Interviewer: We start with a nanobody against a DUF3617 domain-containing protein from Crenobacter, each numbered sequentially along its chain.

Target: MRALIPALFAAALAPAAYAAPTMQPGLWEITTEVTVPGHPGPIPPMRVEQCFTAEQLAKTEHPLPQMQGCTLDDSRRDGDITRWRMHCDNKQGRMSAQGEIRYGPNSYSGGASFTQTVDGKPMTLTHRYQAKRVGVCPKP

Starting nanobody: QVQLQESGGGLVQAGGSLRLSCAASGNTFGRYLMGWYRQAPGKEREFVAAINNGGDASYADSVKGRFTISRDNAKNTVYLQMNSLKPEDTAVYYCASLTVDYWGQGTQVTVSS

This is the structural model for those sequences.
């Protein structure tokens, strides 16, 4: 276990610059590439749009993947990076997940691993995320 | 929570065709990566095909040109059209959400020679 200089050391130099959310509000395009067991090539990525409002980002600076039936076990911000762990319970058992995302004002990127036991064997999906802000949120 | 129910399996002669359906529940189906795996007796589950939320597909080499995956987001349904079937395609076919690692119960496909 290393006693490192804390991230607080760097944050103390510019507290006003760190008061704003890391991400800018707006309409974001999120690209997710999934790697599945037993398939050697990449699957064409998923693309979704997500509105992030200023109000949402003031409450949750680093949005995490939304997963139905899941409990966040740990979330730790280290500067621009958030690392997280969760577990998800459903009729088929428990899935464990962990990931890391680096956030910026107009983009974020990162990855996650999702593991569930299928037929008595672990099966792991890997996600790679790339997101960019593409415009303003649509009106309600 | 997503629930997946496969249908359309059965017995078919070699060279024949079958269409599998996978009915999904849940109001976020249109955001899911969906796919098919299969499992022959005594073997591990094998990737067959996947389709992203935009309708772009990827296939295992063993089924390219014979199988087509498609989706109907209005019906929350994924399909697997299986043509030119061979005895080695005999397996239980599982529909899966590959975004959230969730599986259906499986449907048996048996291809006789």
């Amino acid at each position: 276990m290393r006693a490192l200089i804390p991230a607080l050391f760097a944050a103390a130099l510019a507290p006003a610059a760190y008061a704003a959310p890391t991400m800018q509000p707006g309409l974001w395009e999120i690209t997710t590439e999934v790697t599945v067991p037993g398939h050697p090539g990449p699957i064409p990525p998923m693309r979704v749009e997500q509105c992030f409002t200023a109000e949402q980002l003031a409450k949750t600076e680093h949005p995490l993947p939304q997963m139905q039936g899941c409990t966040l076990d740990d979330s730790r911000r280290d500067g621009d990076i958030t690392r997280w762990r969760m577990h998800c319970d459903n009729k088929q058992g428990r899935m464990s997940a962990q990931g890391e995302i680096r956030y910026g004002p107009n983009s974020y990127s990162g990855g996650a691993s999702f593991t569930q036991t299928v037929d008595g064997k672990p099966m792991t999906l890997t996600h790679r995320y790339q997101a960019k802000r593409v415009g303003v949120c649509p009106k309600p | 929570q997503v629930q997946l129910q496969e249908s359309g399996g059965g017995l078919v002669q070699a060279g024949g065709s079958l269409r599998l359906s996978c009915a999904a529940s849940g109001n976020t189906f249109g955001r899911y990566l969906m796919g098919w795996y299969r499992q022959a007796p005594g073997k591990e589950r094998e990737f067959v095909a996947a389709i992203n939320n935009g309708g772009d597909a990827s296939y295992a080499d063993s089924v390219k040109g014979r199988f087509t995956i498609s989706r109907d987001n209005a019906k929350n349904t994924v399909y697997l059209q299986m043509n030119s079937l061979k005895p080695e395609d005999t397996a239980v076919y599982y529909c899966a959400s590959l975004t959230v690692d969730y599986w259906g119960q499986g449907t048996q496909v048996t291809v006789s020679s």

How does it sit?

Designer: Structures and outcomes here are computed, with a model scoring each interface, rather than measured. The nanobody's CDR1 and CDR2 lie against the target's Val34 and the stretch from Ile43 to Val48. CDR3 meets a largely hydrophobic surface including the target's Met67, Met95 and Leu125. The framework joins in, with Glu44 and Arg45 forming salt bridges to the target's Lys121 and Asp119.

Interviewer: What happens in the first trial, with L33M in CDR1 and Y59V in CDR2?

Designer: The pair is predicted to boost binding and becomes the current lead. Flexible Met33 keeps leucine's contacts with the target's Val34, Ile43 and Met46 and adds Pro45. Position 59 only grazes the target's His39 either way. Neither change can be credited separately.

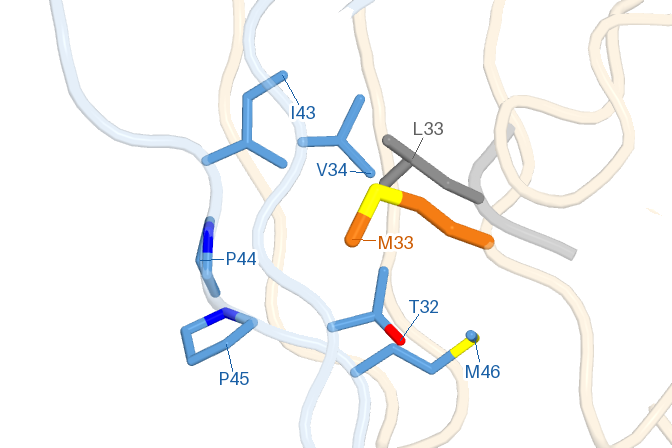
L33M near the target's Val34, Ile43, Pro45 and Met46, with the old side chain gray, the new orange and target residues blue. Here and below, any dashes link polar atoms that lie close in one sampled model; the text goes by what most predictions agree on, which may be fewer bonds.

Interviewer: And M33T with the CDR2 changes A57G, S58P and V59R?

Designer: That is far inferior by the score. The model cannot place the nanobody reliably, so there are no new contacts to compare. Shortening Met33 and removing Ser58's hydrogen bond to the target's His39 are plausible costs.

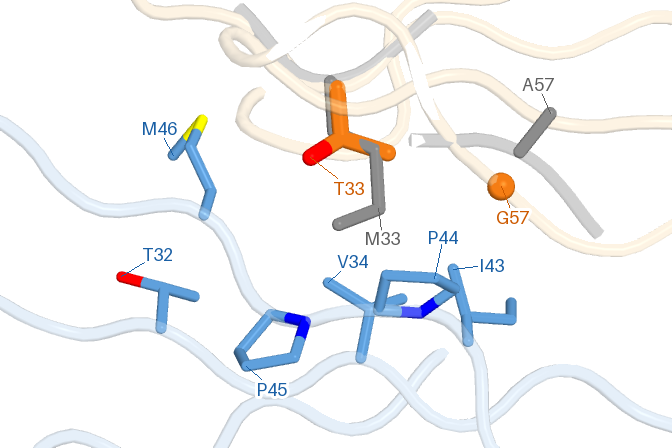
M33T and A57G laid onto the earlier pose, near the target's Val34 and Ile43 to Met46.

Interviewer: What about R31L and Y32L in CDR1, V59Y, and D101P in CDR3?

Designer: The modelled interaction gets stronger, and all four carry forward. The pose shifts. Leu31 gives up arginine's contacts, while Leu32 settles against the target's Met46 and Val48, and restored Tyr59 stays peripheral. Pro101 retains the target's Met95, Phe114 and Leu125 and adds Thr115, Gln116 and Met123. That greasy patch may prefer a nonpolar ring to a charge, though proline isn't tested alone.

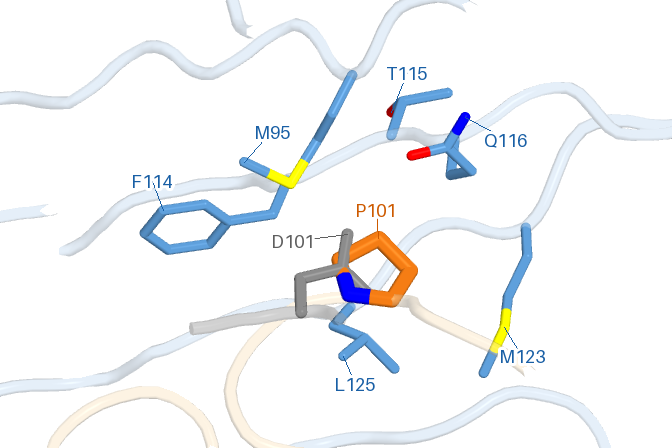
D101P among the target's Met95, Phe114, Gln116, Met123 and Leu125.

Interviewer: How does Y102T in CDR3 fare?

Designer: It is expected to be a weaker binder. Tyr102 rests against the target's Asn90 and Gln92, whereas threonine only brushes Asn90. The nanobody's Tyr37 also loses its hydrogen bond to the backbone of the target's Pro37.

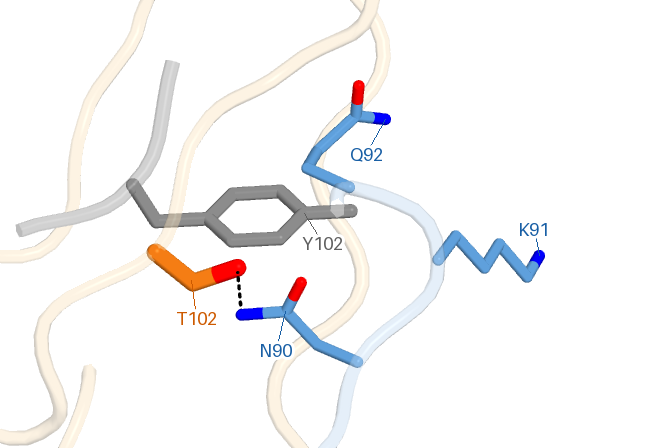
Y102T beside the target's Asn90, Lys91 and Gln92.

Interviewer: And Y102D?

Designer: This is predicted to diminish binding too. Aspartate touches the target's Asn90 but misses Gln92. Both replacements are short and polar, suggesting that this loop favors the breadth of tyrosine's ring.

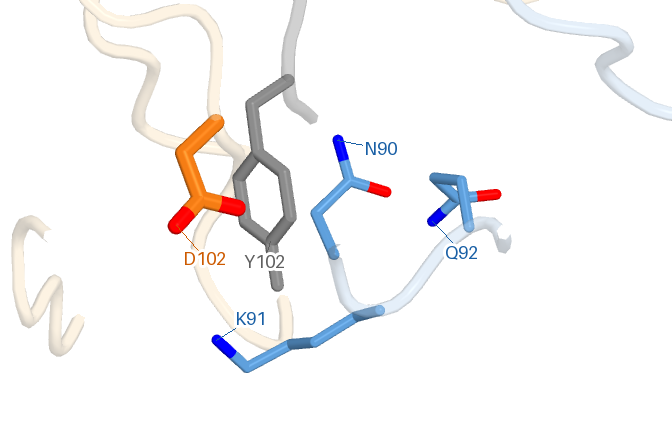
Y102D beside the target's Asn90, Lys91 and Gln92.

Interviewer: What do D56N and S58G do in CDR2?

Designer: The modelled interaction gets much weaker, and the pose shifts. Asn56 makes only glancing contact with the target's Pro44, where aspartate rested. Glycine, lacking a side chain, loses Ser58's hydrogen bond to the target's His39 and its contact with Ile43. Either could contribute.

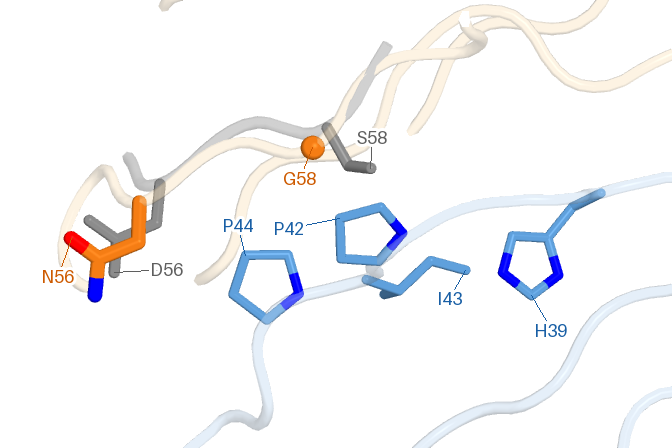
S58G and D56N near the target's His39, Ile43 and Pro44.

Interviewer: Take F29W, S58A, L98A and P101D, spanning all three CDRs.

Designer: Together they are predicted to be very harmful, and no dependable pose emerges. In the current lead, Phe29 touches the target's Met67 and Leu98 its Val36. The variant enlarges the first, trims the second, removes Ser58's hydroxyl and returns a charge to the hydrophobic patch, so the cause stays unresolved.

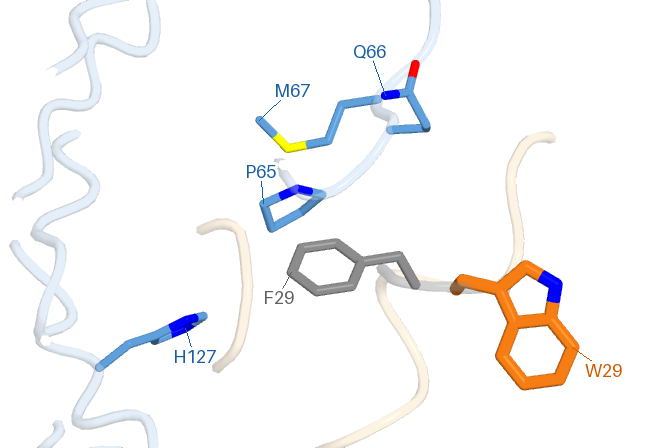
F29W laid onto the earlier pose, near the target's Gln66, Met67 and His127.

Interviewer: What about P101F alone?

Designer: It is superior by the score and becomes the current lead. Phenylalanine keeps most of proline's partners, including the target's Met95, Phe114, Met123 and Leu125, and reaches Pro37 and Thr124. Its backbone, which has the NH proline lacks, hydrogen-bonds to the target's Gln116. The large nonpolar ring probably fills this patch better.

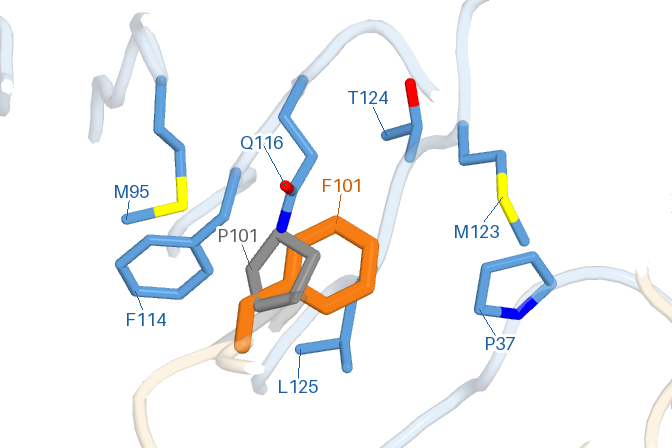
P101F among the target's Pro37, Met95, Phe114, Gln116, Met123 and Leu125.

Interviewer: And G30I in CDR1 with F101Q?

Designer: Expect a much weaker binder. The nanobody adopts a different pose, with Gln101 against the target's His39, away from the hydrophobic patch. Position 30 has no lasting contact before or after, making the lost ring the likelier cause.

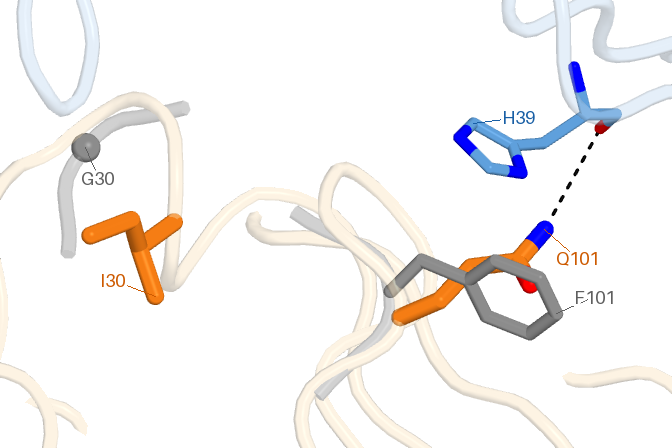
F101Q and G30I near the target's His39, with the old binder laid onto the new pose.

Interviewer: How about L31Y, N52I, N53G and T99I?

Designer: They are predicted to diminish binding sharply. In CDR2, Asn52 and Asn53 hydrogen-bond to the target's backbone at Pro45 and Arg47. Isoleucine and glycine lose both bonds, which plausibly matters along an exposed backbone. Tyr31 finds no steady partner, while Ile99 in CDR3 keeps the target's Met46 and adds a backbone bond to His127.

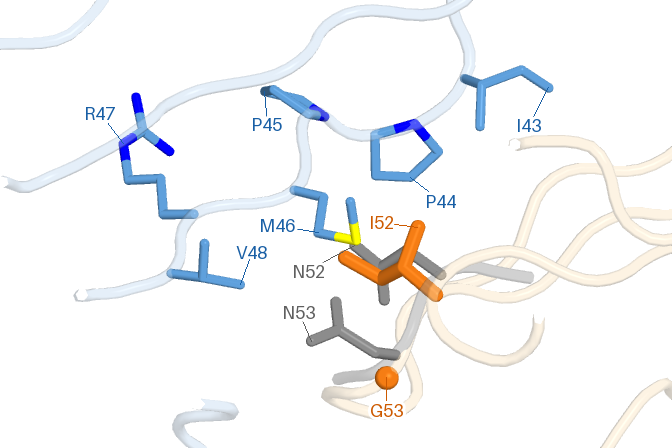
N52I and N53G along the target's Ile43 to Val48.

Interviewer: What if M33L restores the original leucine?

Designer: That is predicted to be harmless, scoring about the same, and the current lead keeps Met33. Both side chains touch the target's Val34, Ile43 and Met46, so either hydrophobic residue seems adequate.

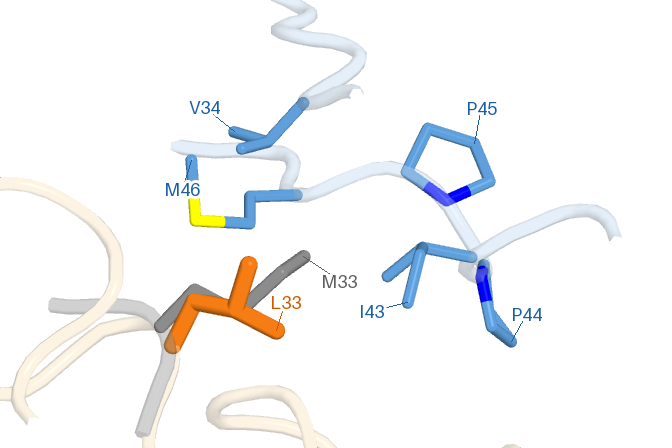
M33L near the target's Val34, Ile43 and Met46.

Interviewer: And L32V, D56A, F101V and Y102D together?

Designer: The combination is far inferior by the score. Val32 gains contact with the target's Val48, and Ala56 still meets Pro44. Val101 keeps the target's Met95 and Phe114 but loses Gln116, Met123 and Leu125, suggesting it is too small. Asp102, already unfavorable alone, trades the target's Asn90 and Gln92 for a hydrogen bond to Gln68.

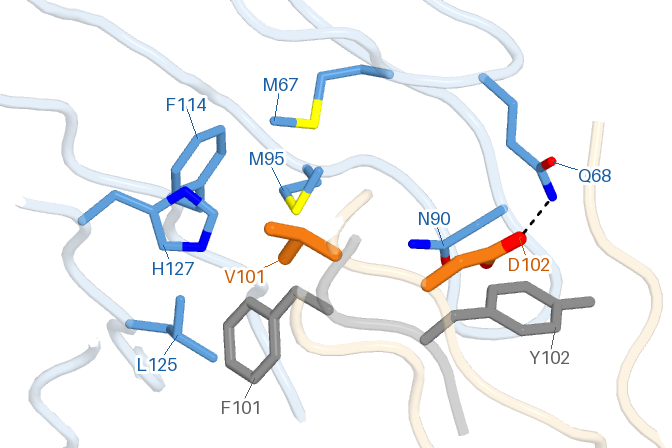
F101V and Y102D near the target's Gln68, Asn90, Met95, Phe114 and Leu125.

Interviewer: What comes of A57L, L98H, F101H and Y102T?

Designer: The modelled interaction weakens greatly, in a different pose. Both histidines end up by the target's Ile43, leaving the hydrophobic surfaces that Leu98 and Phe101 covered. Thr102 loses steady contact and Leu57 stays marginal. Histidine's ring may be too polar for those surfaces, though the changes are confounded.

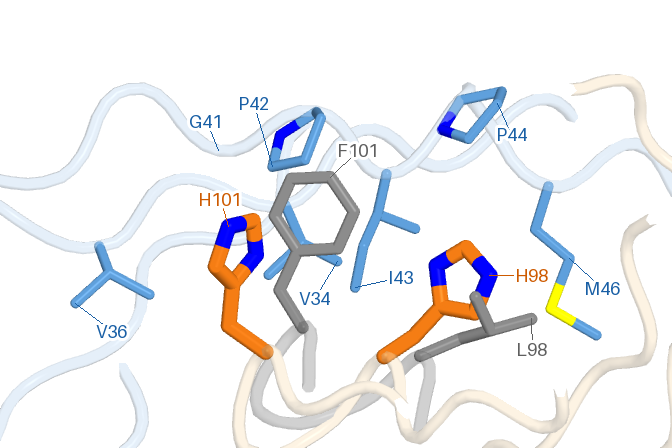
F101H and L98H near the target's Val36, Gly41 and Ile43, with the old binder laid onto the new pose.

Interviewer: And N52D with T99S?

Designer: They are predicted to be harmful. Asp52 loses the hydrogen bond to the target's Pro45, probably because a carboxylate cannot donate to a backbone carbonyl, and neighboring Asn53 loses its bond too. Ser99, a methyl group short of threonine, only skims the target's Met46.

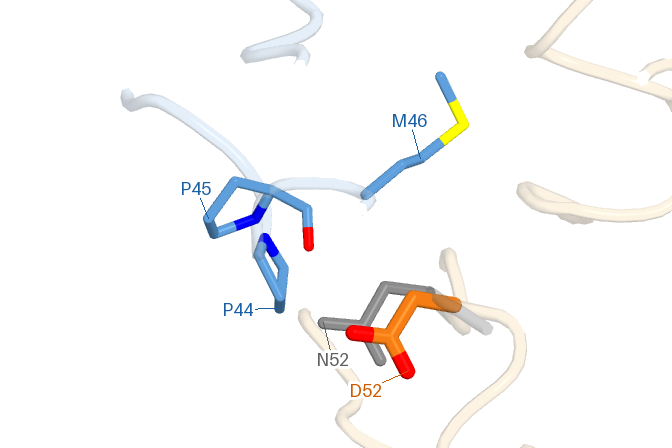
N52D beside the target's Pro44, Pro45 and Met46.

Interviewer: What about G30V, D56S, L98V and Y102T?

Designer: This variant is expected to be a weaker binder. Shorter Val98 keeps the target's Val36 but loses Leu125 and the backbone bond to His127. Thr102 retains only the target's Gln92, Ser56 still meets Pro44, and Val30 grazes Met67. Reduced CDR3 coverage may explain it.

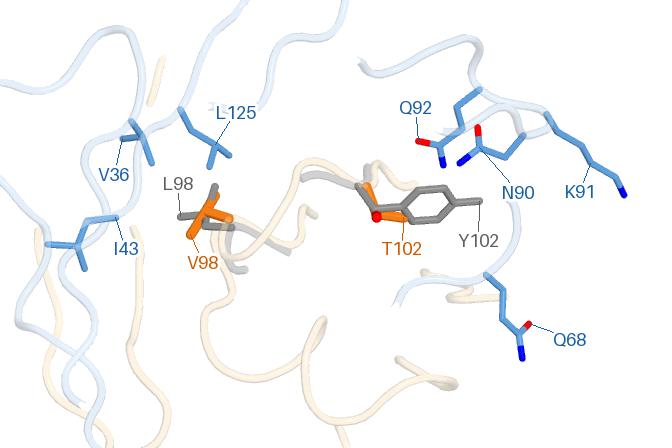
L98V and Y102T near the target's Val36, Asn90, Gln92 and Leu125.

Interviewer: And F101N alone?

Designer: It is predicted to diminish binding greatly. The pose changes, putting Asn101 against the target's Val36, His39 and Ile43. This isolates position 101, and suggests a small polar amide is a poor substitute for the ring. Polarity needn't always dislodge the nanobody, however, since the starting Asp101 sat on the patch.

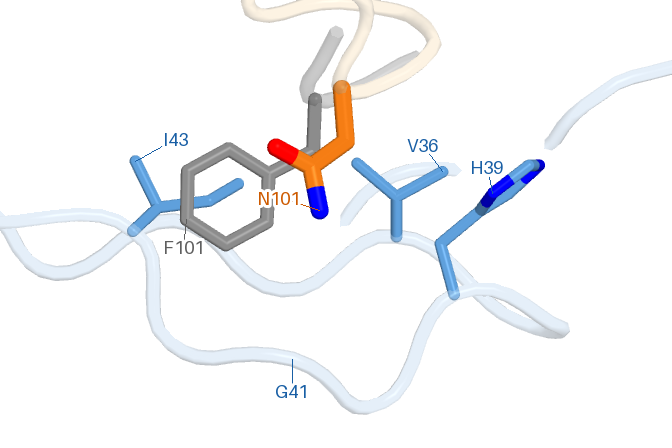
F101N near the target's Val36, His39 and Ile43, with the old binder laid onto the new pose.

Interviewer: Which design is best overall?

Designer: The lead made by P101F, which differs from the start by R31L, Y32L, L33M and D101F. It is far superior to the start by the score, with a confidently predicted interface.

Final nanobody: QVQLQESGGGLVQAGGSLRLSCAASGNTFGLLMMGWYRQAPGKEREFVAAINNGGDASYADSVKGRFTISRDNAKNTVYLQMNSLKPEDTAVYYCASLTVFYWGQGTQVTVSS

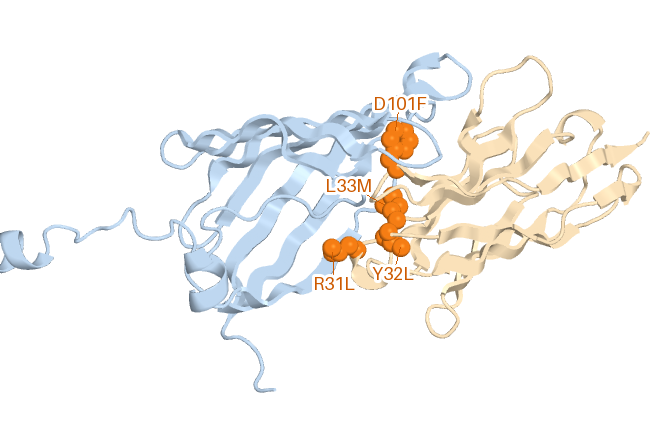
The final complex, with the target pale blue, the nanobody pale orange and side chains differing from the start as orange spheres.

Interviewer: So what does this target want from a binder?

Designer: The predictions favor a large nonpolar ring at binder position 101, covering the target's Met95, Phe114, Met123 and Leu125, with Tyr102 against its Asn90 and Gln92. Methionine or leucine suits position 33, facing the target's Val34, Ile43 and Met46.

Evidence from combined changes is less direct, but favors Leu98 against the target's Val36 and Leu125, Asn52 and Asn53 bonding to its backbone, and Ser58 bonding to its His39. The framework's Tyr37, Glu44, Phe47 and Trp103 also contribute contacts, though their alternatives are untested.

The predictions argue against small or polar residues at 101, short replacements for Tyr102, and stripping CDR2 of its hydrogen-bond donors.